Client: My target is an orphan protein from Pseudoalteromonas, possibly just one domain of it: MSNQDITALKHAFTSDKLFYDDANFPRGFSRSGNFTLLEAEILENYGAILQALHKKTVQPSNDLQTQFVKTLQGEQEPSNAFEKAWLKYLKLTTNAARFHTVFGKSKSTGSEISYGRQIEEF

My starting nanobody is: EVQLVESGGGVVQPGGSLRLSCVASRIIIRLSNMAWYRQTPGNQRDWLATILADGTTKYADSVKGRFTVSRDNAKNTVYLQMNSLRPEDTALYYCRDAPYNYWGQGTLVTVSS

Modelled complex:
């Protein structure tokens, strides 16, 4: 786990929006069985800003946000709880648009119906 | 069953060159940020280079000017061209799909006189 202070991380990623993913976690993150309590807290309370940084709809506004973006760009391994929680979320929610799979209307890993691109160009 | 498979490692003399390849299966590399790392025994993995989904490349200072990362989207393959190799470049080299944290098993590069 990162040696960075969780209090400093919560301050650096302050967000006024909650984050949900009802399609992948219909009972929320904490009741899904996939996340620790801390990971779920991070995703619920900070996932919106983490997603915005990942999708580049906002620019990093402090050093910890800059570090987060560097981690997503492969310049460093994940080193703090926010980075680890977000990367875990991404790995669990990667849809078939990124995978070479049999096309179908199934869900989850392996095959996934999709809005957008279901068929991989490989 | 995502796999990243590195190849192209071997033994080379100082000043020599090698090209490493990383072939991906079950993911589309062009949609991801792909990175190269290396590791010596007992040490943490060191970042070397990244090619972003948009084609932008970035390099660690220790390899800038000697190493070049590139991608062939038709082959779903990332390359690391390593020139002017030095004994301190001896390491196990990994490729990584950074946002989704997939790693290959590595390919060994030995630079010795």
């Amino acid at each position: 786990m990162s040696n960075q202070d969780i209090t400093a991380l919560k301050h650096a990623f302050t967000s006024d929006k909650l984050f949900y993913d009802d399609a992948n976690f219909p009972r929320g993150f904490s009741r899904s069985g996939n996340f620790t309590l801390l990971e779920a807290e991070i995703l619920e309370n900070y996932g919106a800003i983490l997603q915005a940084l990942h999708k580049k709809t906002v620019q990093p506004s402090n050093d910890l946000q800059t570090q987060f973006v560097k981690t997503l760009q492969g310049e460093q391994e994940p080193s703090n709880a926010f980075e680890k929680a977000w990367l875990k979320y991404l790995k669990l929610t990667t849809n078939a648009a990124r995978f070479h799979t049999v096309f179908g209307k199934s869900k989850s890993t392996g095959s996934e119906i999709s809005y957008g691109r279901q068929i991989e160009e490989f | 069953e995502v796999q990243l498979v590195e190849s192209g490692g071997g033994v080379v003399q100082p000043g020599g060159s090698l090209r490493l390849s990383c072939v991906a299966s079950r993911i589309i590399i062009r949609l991801s940020n792909m990175a190269w790392y290396r590791q010596t025994p007992g040490n943490q993995r060191d970042w070397l280079a990244t090619i972003l989904a948009d084609g932008t490349t970035k390099y660690a200072d220790s390899v800038k000017g000697r190493f070049t990362v590139s991608r062939d989207n038709a082959k779903n393959t990332v390359y690391l061209q390593m020139n002017s190799l030095r004994p301190e470049d001896t390491a196990l080299y990994y490729c990584r799909d950074a946002p989704y944290n997939y790693w290959g098993q590595g390919t060994l590069v030995t630079v010795s006189s």

How does it sit?

Consultant: Every structure and binding effect here is computed, not measured. Numbering runs sequentially along each chain, without an antibody scheme.

The binder's N33, Y37, W47, T50 and R96 hydrogen-bond to the target backbone from L72 to Q76, where a helix gives way to a loop. Binder R45, K58 and D97 form salt bridges with target E77, E75 and R98, respectively. In CDR3, Y100 and Y102 lie against a helical stretch of the target, while binder V2 and I27 meet target F99.

Client: Does D97Q in CDR3 make this a better or a worse binder?

Consultant: Neither; it is predicted to stay comparable. Neutral glutamine gives up the salt bridge to target R98. The pose shifts and binder P99 settles against target L72 and L87, perhaps compensating. We keep the starting design.

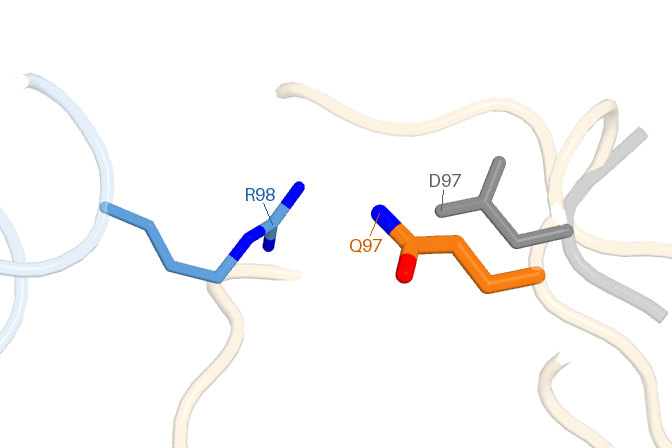
D97Q near target R98, with the old side chain gray, the new one orange and target residues blue. The close-ups each come from a single predicted structure, whose polar contacts are dashed; the discussion ignores those that don't recur across predictions.

Client: Explain what L52K in CDR2 does.

Consultant: It is predicted to impair binding. Leucine rests against target Q73, whereas lysine hardly reaches it, and binder K58 loses its hydrogen bond to Q73. A flexible, charged side chain seems to support that spot less well. L52 stays.

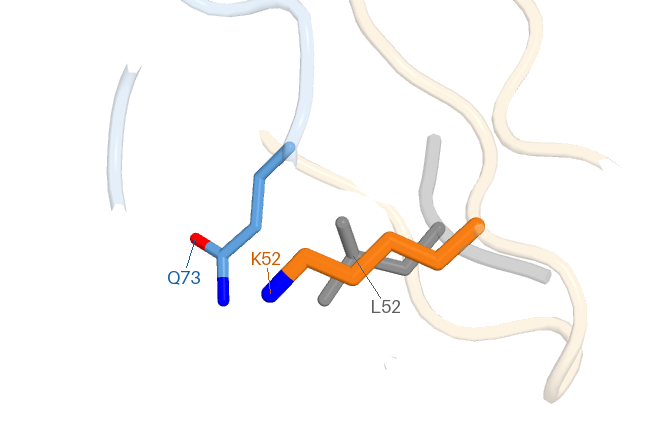
L52K beside target Q73.

Client: What's the verdict on P99L in CDR3?

Consultant: Favourable: predicted binding improves. Proline only grazes target H54, L72, L87 and L90. Leucine packs against L72 in a shifted pose, probably because it extends further into this largely hydrophobic patch. This mutant becomes the current lead.

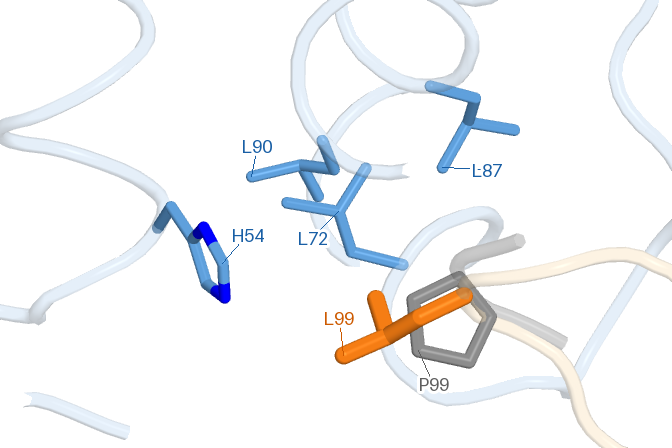
P99L among target H54, L72, L87 and L90.

Client: Is the I29T mutant, changed in CDR1, predicted to bind more strongly?

Consultant: Yes, it appears to. Neither residue makes steady contact, so the effect is presumably indirect. The binder repositions: its L31 meets target T94, and its Y37 and R96 gain backbone hydrogen bonds to target E75 and G74. Binder L99 and Y100 leave target L72 and T94, respectively. The current lead is now P99L+I29T.

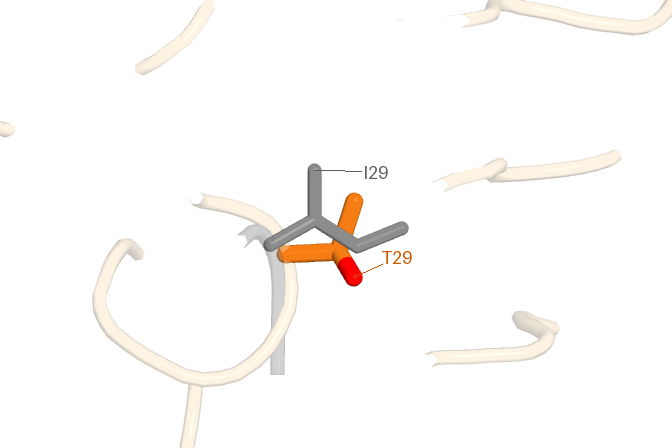
I29T, with no target residue close enough to draw.

Client: Say whether R96Y in CDR3 raises binding.

Consultant: It does, in the prediction. Arginine hydrogen-bonds to the backbone of target G74 and lies against E77; tyrosine drops that bond but packs against both. Glycine has no side chain, so its exposed backbone plausibly suits a broad ring. Binder Y37 also closes onto G74, and binder N101 trades a hydrogen bond to target E77 for contact with P78. The current lead becomes P99L+I29T+R96Y.

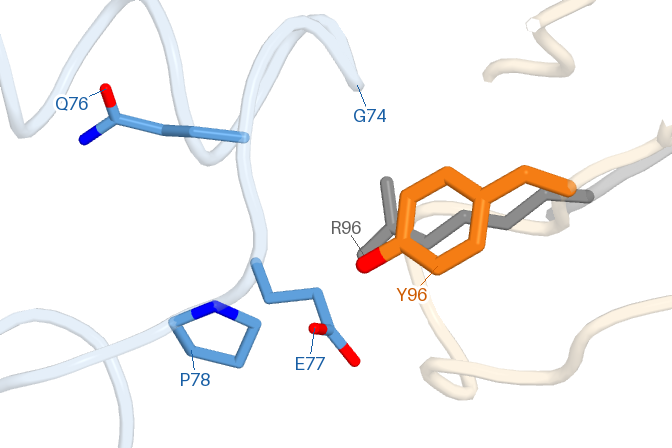
R96Y beside target G74, Q76, E77 and P78.

Client: Is the binder better or worse with I28L in CDR1?

Consultant: Neither; the prediction is comparable. Isoleucine touches target N95 and R98, while leucine keeps only R98, suggesting the N95 contact is dispensable. I28 stays.

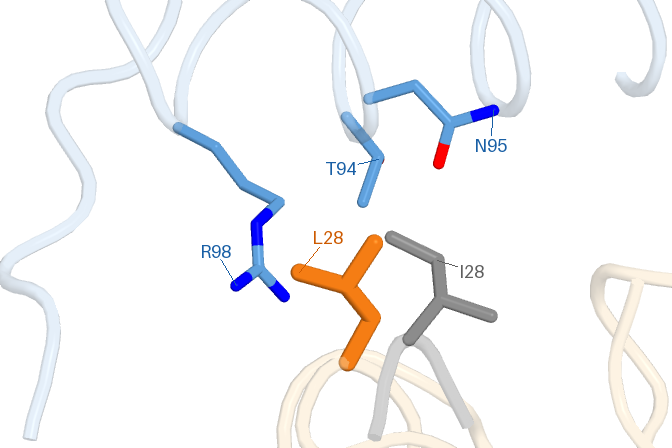
I28L near target T94, N95 and R98.

Client: What does Y100D in CDR3 do?

Consultant: It leaves predicted binding about the same. Tyrosine lies against target K91, and aspartate only brushes it, forming no salt bridge despite the opposite charges. The ring seems inessential here, but the mutation isn't carried forward.

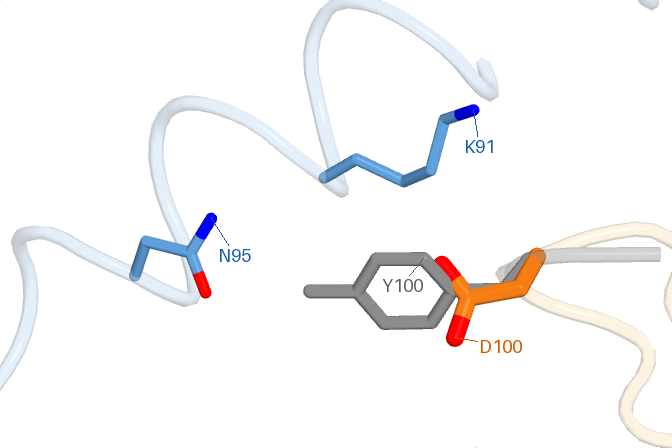
Y100D near target K91 and N95.

Client: And the verdict on Y96N?

Consultant: Unfavourable, with far weaker predicted binding. Asparagine scarcely reaches target G74 and loses E77. The pose moves, costing binder L31 its contact with target T94, and binder Y37 its G74 packing and E75 hydrogen bond. Asparagine is probably too small to replace the ring, so Y96 stays.

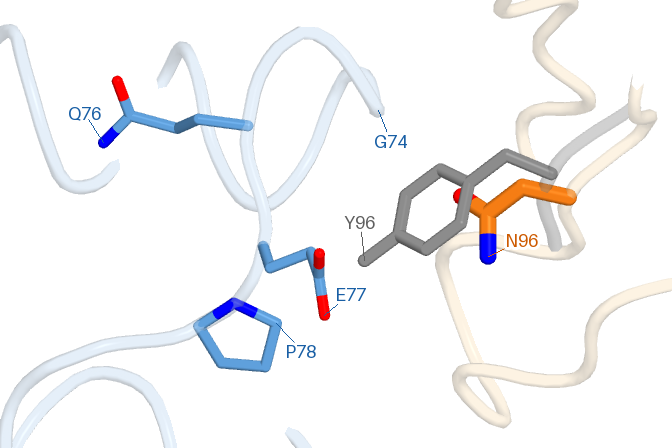
Y96N beside target G74, Q76, E77 and P78.

Client: Is the I27V mutant, in CDR1, expected to bind more strongly?

Consultant: No, it appears comparable. In the current lead, isoleucine only skims target R98, so the shorter valine, with no steady contact, has little to lose. We keep I27.

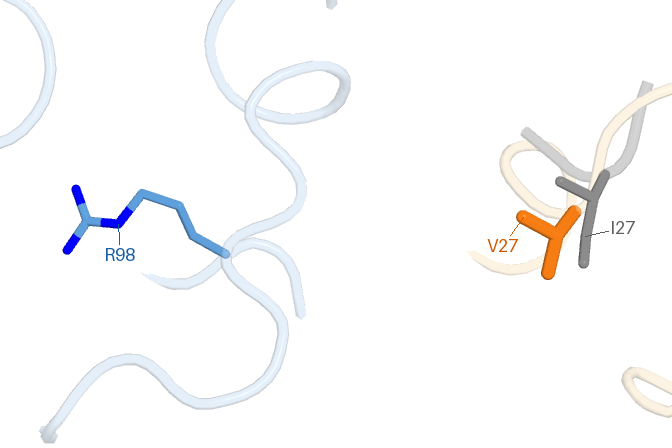
I27V near target R98.

Client: Does L99S raise binding?

Consultant: It doesn't; it sharply lowers predicted binding. By now leucine packs against target L90 and K91, whereas small, polar serine just grazes L87. Binder L31, Y37 and Y96 also lose contacts with target T94, E75 and E77, respectively, suggesting that leucine steadies the wider interface. It stays.

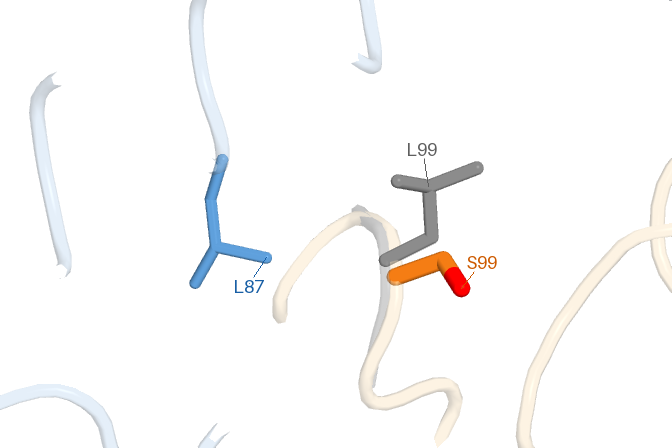
L99S near target L87, with the old binder laid onto the new pose.

Client: Would L99E make a better or a worse binder?

Consultant: A far worse one, as modelled. Glutamate hydrogen-bonds to target H54 but abandons L90 and K91. The pose shifts, and although binder Y100 gains target T94, the same L31, Y37 and Y96 contacts vanish. A charge seems a poor substitute for hydrophobic packing here, and the mutation is dropped.

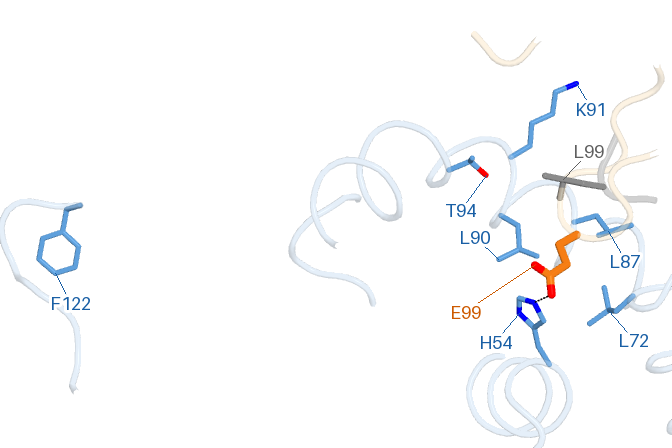
L99E among target H54, L72, L87, L90, K91, T94 and F122.

Client: Explain the effect of T56G in CDR2.

Consultant: Predicted binding is essentially unchanged. Threonine has only a glancing contact with target K56, so removing the side chain likely costs little. Binder L31 picks up target F122 without evident benefit. The current lead stands.

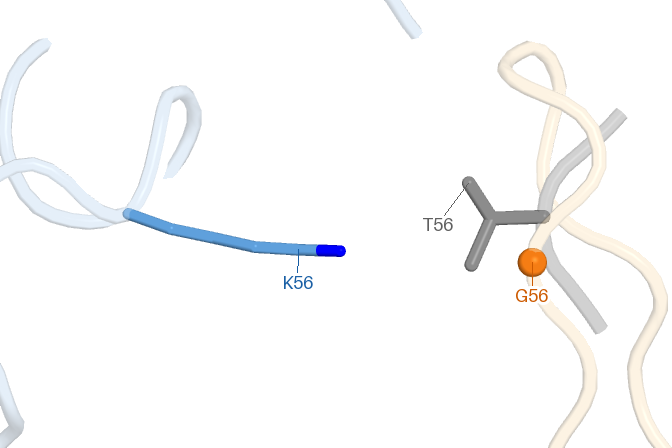
T56G near target K56.

Client: What's the verdict on L99V?

Consultant: Unfavourable, with weaker predicted binding. Valine is hydrophobic but shorter, and leucine's packing on target L90 and K91 gives way to faint contact with L87 and L90. Reach apparently matters too, so we keep leucine.

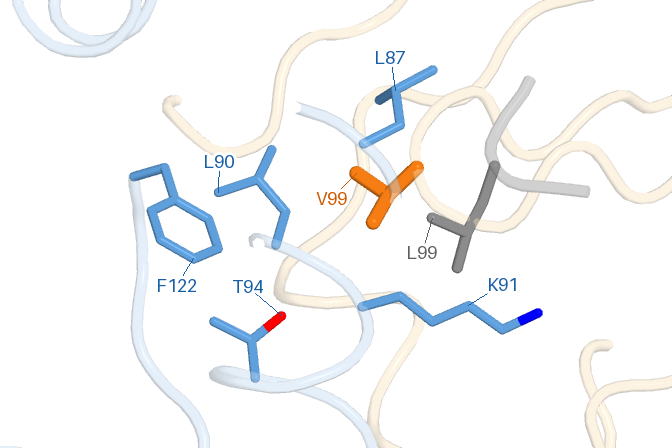
L99V among target L87, L90, K91, T94 and F122.

Client: Is the L99Y mutant predicted to bind more strongly?

Consultant: No, it appears to bind more weakly. Tyrosine keeps target L90 and hydrogen-bonds to H54, but loses K91. Its rigid ring may fit this patch less well than branched leucine, which remains.

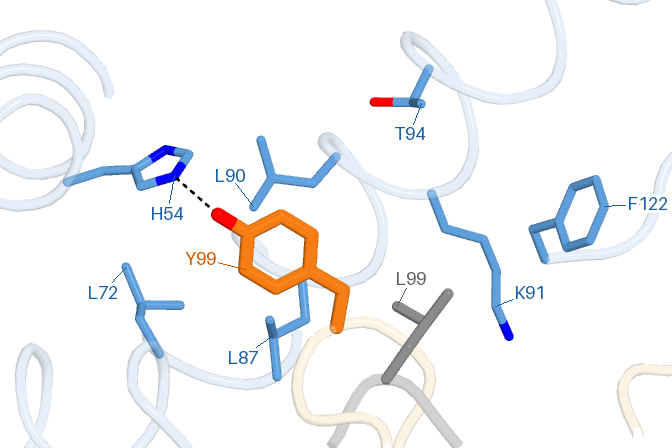
L99Y among target H54, L72, L87, L90, K91, T94 and F122.

Client: Say whether D54S in CDR2 raises binding.

Consultant: It doesn't; predicted binding falls steeply. The pose shifts, yet neither residue has a steady target contact, so the contacts don't explain the loss. Binder D54 is retained.

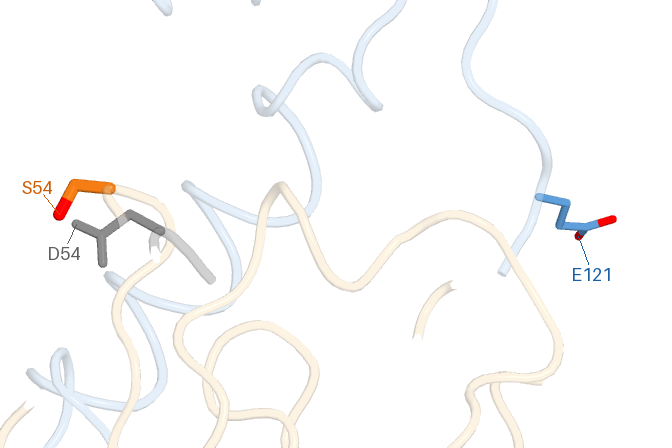
D54S near target E121.

Client: Does Y96H give a better or a worse binder?

Consultant: A much worse one, by prediction. Histidine hardly touches target G74 and loses E77. Binder L31 leaves target T94, though binder Y100 gains a hydrogen bond to the backbone of target A96. The smaller, more polar ring apparently cannot cover the loop as tyrosine does. Y96 stays.

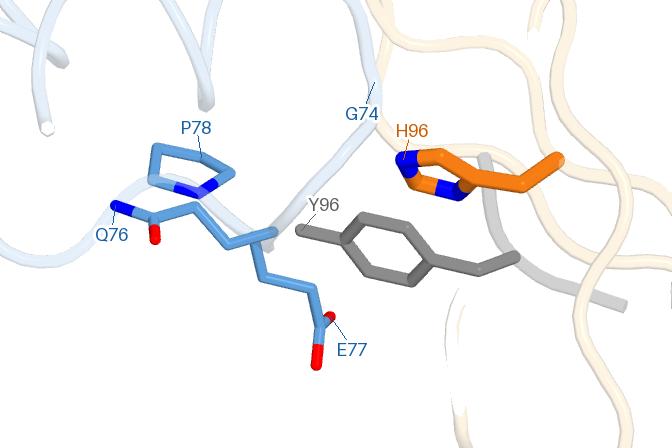
Y96H beside target G74, Q76, E77 and P78.

Client: Which design comes out best overall?

Consultant: P99L+I29T+R96Y, predicted to bind far better than the start, with a confidently modelled interface. Its sequence is: EVQLVESGGGVVQPGGSLRLSCVASRIITRLSNMAWYRQTPGNQRDWLATILADGTTKYADSVKGRFTVSRDNAKNTVYLQMNSLRPEDTALYYCYDALYNYWGQGTLVTVSS

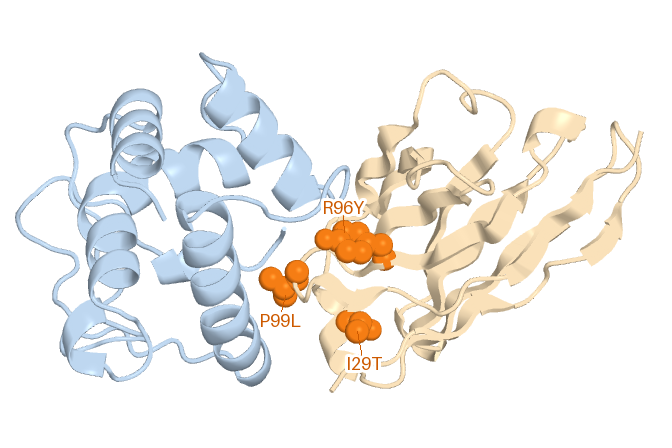
The whole final complex, target pale blue and binder pale orange, with side chains that differ from the start as orange spheres.

Client: So what does this target want from a binder?

Consultant: The predictions favour covering two surfaces. On the target's L72 to P78 stretch, binder N33, Y37 and T50 hydrogen-bond to the backbone, K58 pairs with E75, and W47 and W103 lie against E75 and E77, though none of these is tested by mutation. Here the predictions prefer leucine over lysine at binder position 52, and a broad tyrosine ring at 96 over arginine, and especially over asparagine or histidine.

On the helical surface around target L90 and K91, they favour a hydrophobic side chain with leucine's reach and shape at binder position 99. Proline, valine and tyrosine fare worse, and serine and glutamate far worse. Nearby, binder L31 touches target T94, a contact missing from several much weaker mutants.

Away from direct contact, they favour threonine over isoleucine at binder position 29 and aspartate over serine at 54. Positions 27, 28, 56, 97 and 100 each tolerate the one substitution tried. Avoid trading close packing at 96 or 99 for small or charged side chains, even when a hydrogen bond comes in return.